A Minibinder for dTTP/UTP Pyrophosphatase

The target is a dTTP/UTP pyrophosphatase from Erysipelotrichaceae.

Target sequence: MRDIILASQSPRRKELMESVGIPFRVMVSDSEEVFNEAIAIEDAIQEVAIAKAQSIAKQHPESIVIGCDTIVYQNGKILGKPKDQEEAFQMLKSYSNSSHQVISGVAIIANGKIESFASVTEVHFYPLSDEEILAYIEAEQPYDKAGAYGIQEKAKAFVKSIDGDYFTIMGLPIAALYQRLKKFQ

Starting binder sequence: RRLRDFPEEEQELYREAIAFLYDNGTPEQRAAFHEFFYGGGAAAVLRYVSQGRPLEEFLELYFLAQ

This is the structural model for those sequences.
Amino acid sequence: MRDIILASQSPRRKELMESVGIPFRVMVSDSEEVFNEAIAIEDAIQEVAIAKAQSIAKQHPESIVIGCDTIVYQNGKILGKPKDQEEAFQMLKSYSNSSHQVISGVAIIANGKIESFASVTEVHFYPLSDEEILAYIEAEQPYDKAGAYGIQEKAKAFVKSIDGDYFTIMGLPIAALYQRLKKFQ
Amino acid sequence: RRLRDFPEEEQELYREAIAFLYDNGTPEQRAAFHEFFYGGGAAAVLRYVSQGRPLEEFLELYFLAQ
Repeated sequence: MRDIILASQSPRRKELMESVGIPFRVMVSDSEEVFNEAIAIEDAIQEVAIAKAQSIAKQHPESIVIGCDTIVYQNGKILGKPKDQEEAFQMLKSYSNSSHQVISGVAIIANGKIESFASVTEVHFYPLSDEEILAYIEAEQPYDKAGAYGIQEKAKAFVKSIDGDYFTIMGLPIAALYQRLKKFQ
Repeated sequence: RRLRDFPEEEQELYREAIAFLYDNGTPEQRAAFHEFFYGGGAAAVLRYVSQGRPLEEFLELYFLAQ
């Protein structure tokens, strides 16, 4: 079996890889994750995923290396990890009775070749009261999550519908990744 | 124009180039390569590599050399 390296420390991505029976190990390094603002967001996120994978792949040429980046995108802006409660509140309030996109870019580096793809999911929220938002932030402390929420937590109760891939919201489009990995096995 | 609109072999070259430039270049050098490639330079990159010359050599000579 080919050695597979996931270039991510994300617990959710590890869980998804494990859930479909992909054997892997984790390695990460410092890479600059600067988005190219001159190109479409779907292409820009793939470049970041490539950079993350390449930072490991250059030292492991016999391995399959997977890089991934996931963002929350709304009104032309990337919504990162909130710095504090006020920022988390404003992000969640902006989703209330509205929509936003969760976009993942994935890179697969094997045999000196690089493949990549993007997965876009649109998420629609119910109307949320300020009290609900504040209670969520206090209970879940979502400061380590892009866009101030995680779909596996209490925030699933806020989601009215999704249009796309649920696992992209979790942080890795595992089905599409699995299908693309088949040609390397 | 999106990367997916290029022929597959040009897409592969672009992804390899970007990986190398993330590892060895600056954001400005990556942007310069993007502008070159999307502006009609993709065929020149493919021709260079098709002659058996390394992509990294092309990038070092034309985008990393100061």

Every structure here is computed, and every verdict on binding is a prediction drawn from those models, not a measurement.

The first round tests L3->D/D23->Q, which looks like a large downgrade in silico. In the template, the best design so far, the backbone of loop residue L3 hydrogen-bonds to target D43, and D23 in the first helix forms a salt bridge with target K58. The variant cannot be placed reliably. An acid beside D43 and a lost charge opposite K58 could each be responsible.

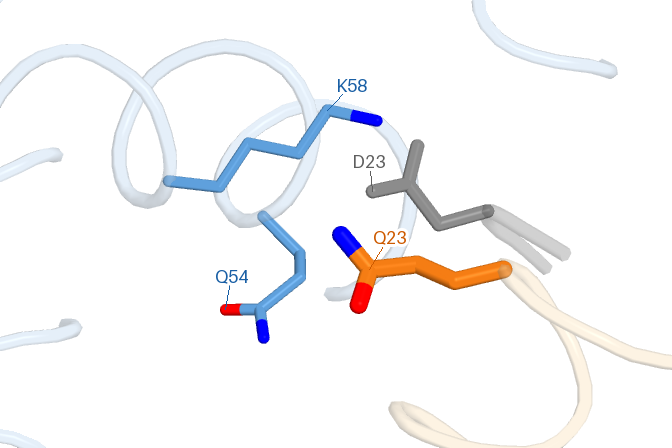
D23->Q near target Q54 and K58, with the old side chain gray, the new one orange and target residues blue. Here and below, any dashes link polar atoms that lie close in one sampled model; the discussion ignores those that don't recur across predictions.

For the R15->T variant, the interface is predicted to bind far worse. Binder R15 extends from the first helix to lie against target I50, I114 and E115 and hydrogen-bond to the I114 backbone. With threonine, no dependable binding mode emerges. A short, branched side chain probably cannot replace either arginine's long stem or its hydrogen-bonding tip.

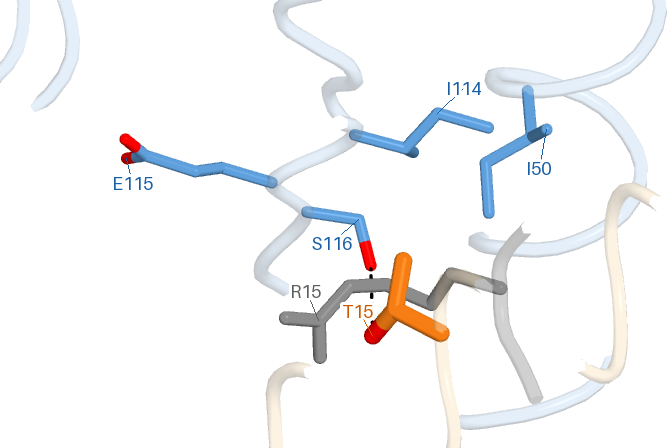
R15->T with target I50, I114, E115 and S116.

R2->K/Y14->F reads as a probable loss in affinity. Binder R2 forms salt bridges with target E42 and D43, whereas lysine only touches A40. F14 still rests against target E47 but lacks the hydroxyl for tyrosine's hydrogen bond, and binder Y22 loses its bond to the target V34 backbone. Both replacements are conservative, yet each gives up polar contacts.

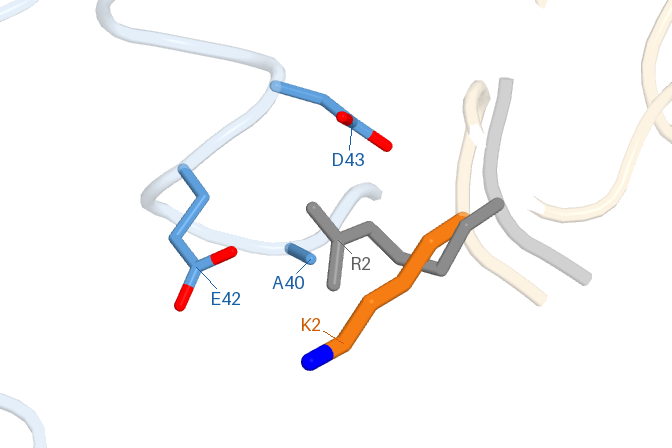
R2->K with target A40, E42 and D43.

The modelled interaction of D23->E/G25->S gains strength over the template. E23 keeps the salt bridge with target K58 and also lies against that lysine, plausibly thanks to its extra methylene. Binder position 25, in a loop, makes no lasting target contact as glycine or serine, though an indirect effect remains possible. Both replacements enter the template.

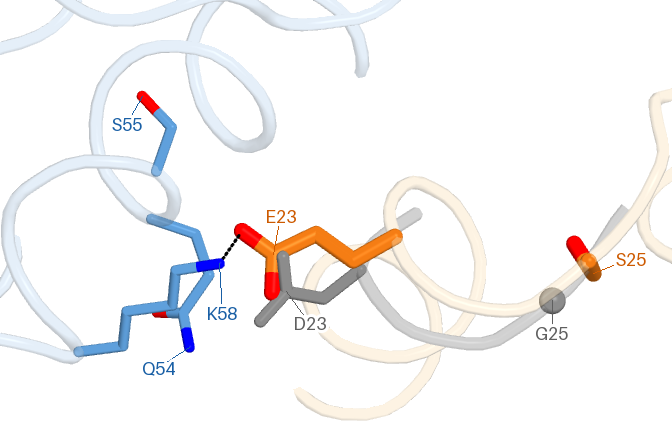
D23->E/G25->S with target Q54, S55 and K58.

Swapping in E12->N/Y14->D is expected to leave a far weaker binder. In the template's first helix, E12 only grazes target K113, while Y14 hydrogen-bonds to target E47. The variant's placement is uncertain. Aspartate removes the donor and brings a like charge toward E47, a plausible cause, although the effect of N12 cannot be separated.

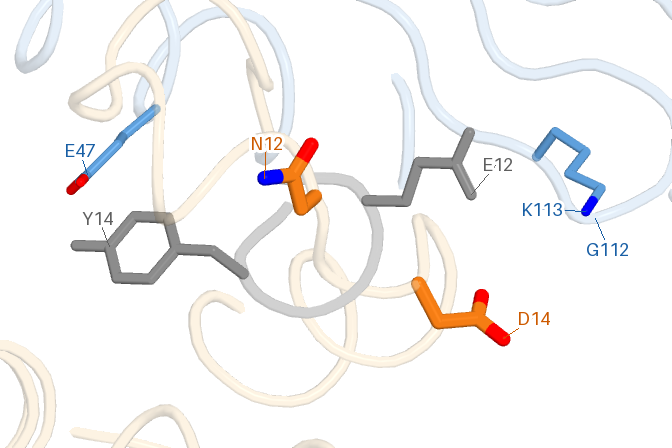
E12->N/Y14->D laid onto the template's pose, with target E47, G112 and K113.

Checked in silico, E23->L looks like a large downgrade. Leucine touches target Q54 but gives up the salt bridge and packing with K58. Elsewhere, binder R2 loses target D43 and binder Y22 loses its hydrogen bond to V34. This lone replacement suggests that the acid facing K58 helps seat the whole binder.

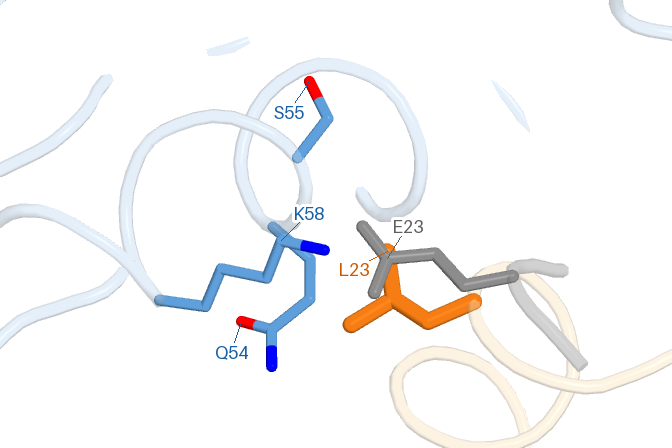
E23->L with target Q54, S55 and K58.

The R15->L/A19->R variant is predicted to bind far worse, and its position on the target is unresolved. Leucine is hydrophobic enough for target I50 and I114 but cannot make R15's hydrogen bond. One helical turn along, binder A19 sits against target Q54, where arginine may not fit. Either change could account for the result.

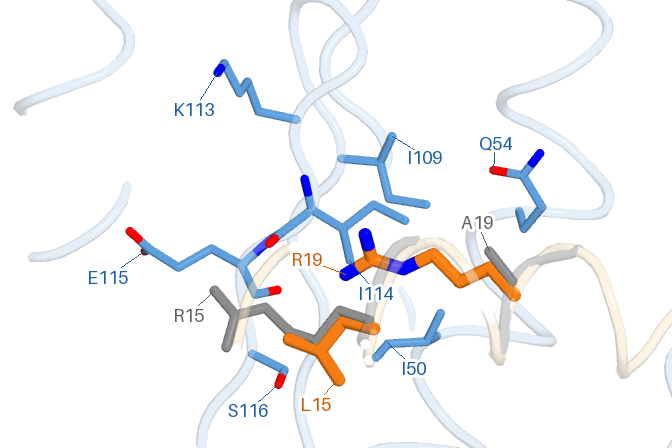
R15->L/A19->R laid onto the template's pose, with target I50, Q54, I109 and K113 to S116.

The computed reading of L3->H is a large loss in affinity. Histidine preserves the backbone hydrogen bond to target D43 and adds packing there, while binder P27 gains contact with target V34. These contacts do not explain the loss, and the template keeps its leucine.

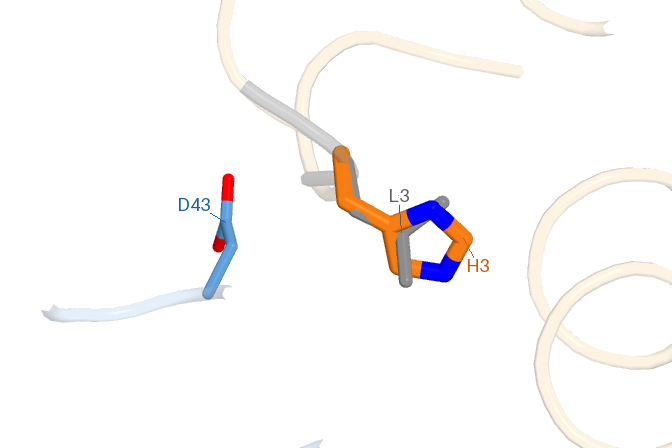
L3->H with target D43.

With E16->Y/A19->F, the modelled interaction loses much of the template's strength. Binder E16, in the first helix, only brushes target G112 and I114, and A19 lies against Q54. The variant finds no trustworthy fit. Aromatic rings on this face may crowd the target, though neither is tested alone.

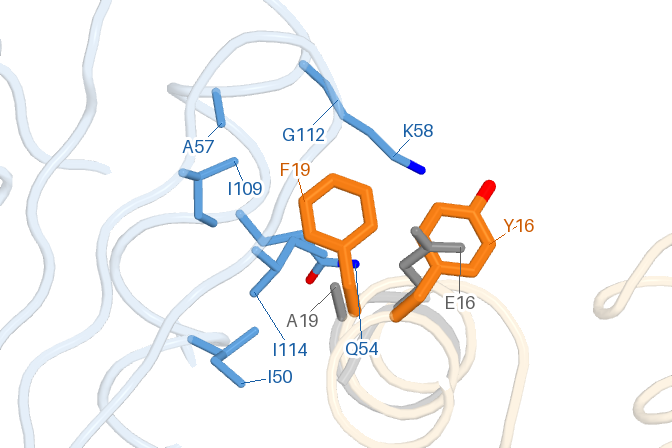
E16->Y/A19->F with target I50, Q54, A57, K58, I109, G112 and I114.

Introducing R2->E/Y14->V is predicted to leave a far weaker binder. E2 retains contact with target A40 but loses the salt bridges to E42 and D43, which probably now repel it. V14 no longer reaches target E47. The bond from binder Y22 to V34 also disappears, as does a salt bridge from binder R30 to target E32.

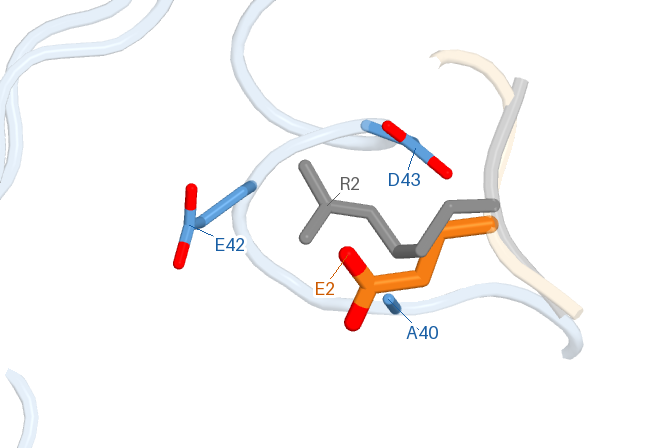
R2->E with target A40, E42 and D43.

In silico, E16->L looks like an upgrade. Where glutamate only skims target G112 and I114, leucine settles against I114, a strand residue. Pairing aliphatic side chains probably buries nonpolar surface without the cost of stripping water from a charge. L16 joins the template.

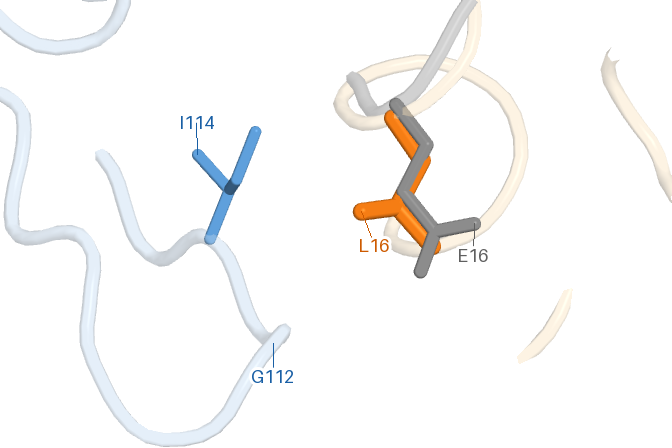
E16->L with target G112 and I114.

For L16->F/Y22->Q, the modelled interface binds far worse. F16 makes only glancing contact with target G112 and I114. Binder Y22, in the first helix, lies against target E32 and A51 and hydrogen-bonds to the V34 backbone; glutamine keeps only A51. Binder R2 shifts from A40 to E42, and R30 loses its salt bridge with E32. Both replacements shed contacts, so both may contribute.

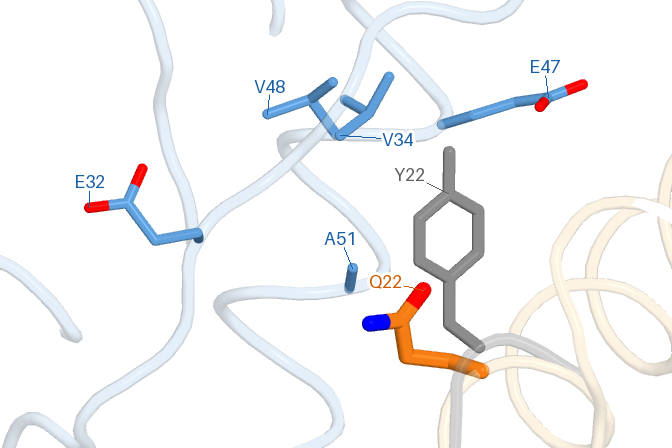
Y22->Q with target E32, V34, E47, V48 and A51.

A19->K/Y22->H reads as a large predicted loss in affinity, with no well-defined complex. Histidine is a ring but is shorter than tyrosine, and may not reach the target V34 backbone. Lysine again puts a long side chain where alanine meets target Q54. Their separate effects are unknown.

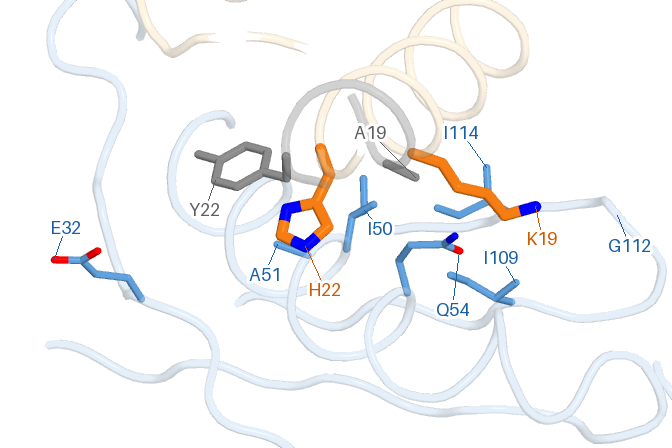
A19->K/Y22->H with target E32, I50, A51, Q54, I109, G112 and I114.

The computed interaction of E12->Q/H34->S gains greatly in strength over the template. Q12 now lies along target K113 and hydrogen-bonds to the I114 backbone; its amide can donate a hydrogen bond, as a carboxylate cannot. In the second helix, S34 trades histidine's contact with target I39 for a hydrogen bond to N36. Binder Y14 and P27 gain packing against target E47 and V34, respectively, and R2 shifts from A40 to E42. The credit belongs to the pair, and both are carried forward.

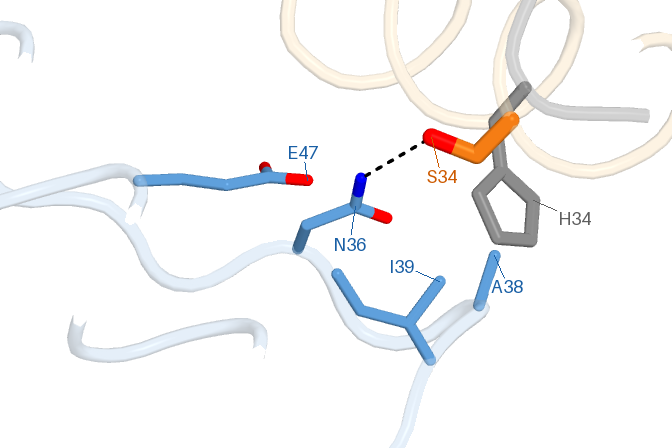
H34->S with target N36, A38, I39 and E47.

Swapping in Q12->K/A19->I is expected to leave a far weaker binder, which the model cannot position with any certainty. Lysine replaces the amide bonded to target I114 and brings positive charge near K113. Isoleucine adds branched bulk against target Q54. Either could disrupt the fit, and the template stands.

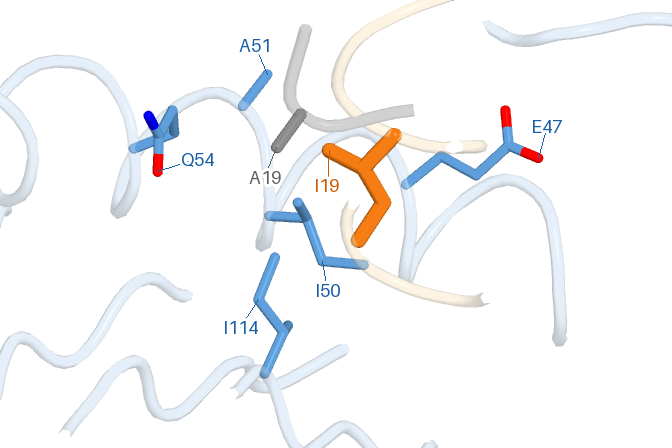
A19->I laid onto the template's pose, with target E47, I50, A51, Q54 and I114.

The best design overall carries E12->Q/E16->L/D23->E/G25->S/H34->S. Its interface is modelled with confidence, and it is predicted to bind far better than the starting design.

Final binder sequence: RRLRDFPEEEQQLYRLAIAFLYENSTPEQRAAFSEFFYGGGAAAVLRYVSQGRPLEEFLELYFLAQ

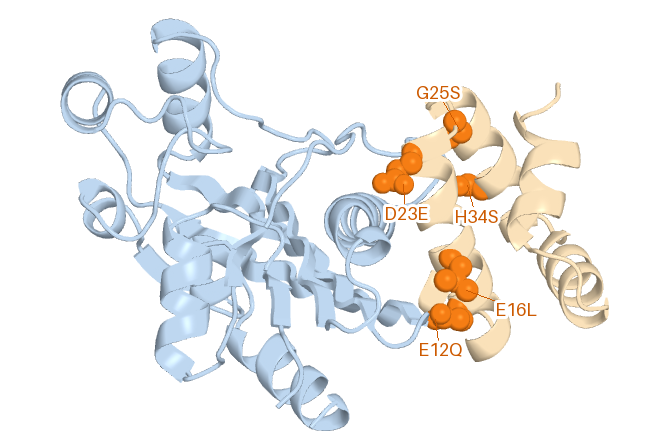
The final complex, with the target pale blue, the binder pale orange and side chains that differ from the start as orange spheres.

The predictions favor a binder whose first helix carries most of the interface, with complementary charges at either end: arginine at binder position 2 for target E42 and D43, and an acid, best represented by E23, for target K58. Between them, they favor tyrosines at 14 and 22, which bond to target E47 and the V34 backbone, with binder I18 also against E47. Near the target's I114 strand, they favor arginine at 15, which in the final model bonds to both I114 and S116, aliphatic leucine at 16 and glutamine at 12. From the second helix, S34 and R30 engage target N36 and E32, while P27, E35 and Y38 cover target V34, A38 and I39.

The predictions disfavor shortening R15, removing the charge at 23 and, for unclear reasons, histidine at 3. Evidence from paired replacements also argues against acids facing the target's E42, D43 and E47, aromatic rings at 16 and loss of either tyrosine. Every variant with a larger residue at 19 loses its defined fit, so alanine is the favored choice there, although that position is never changed alone.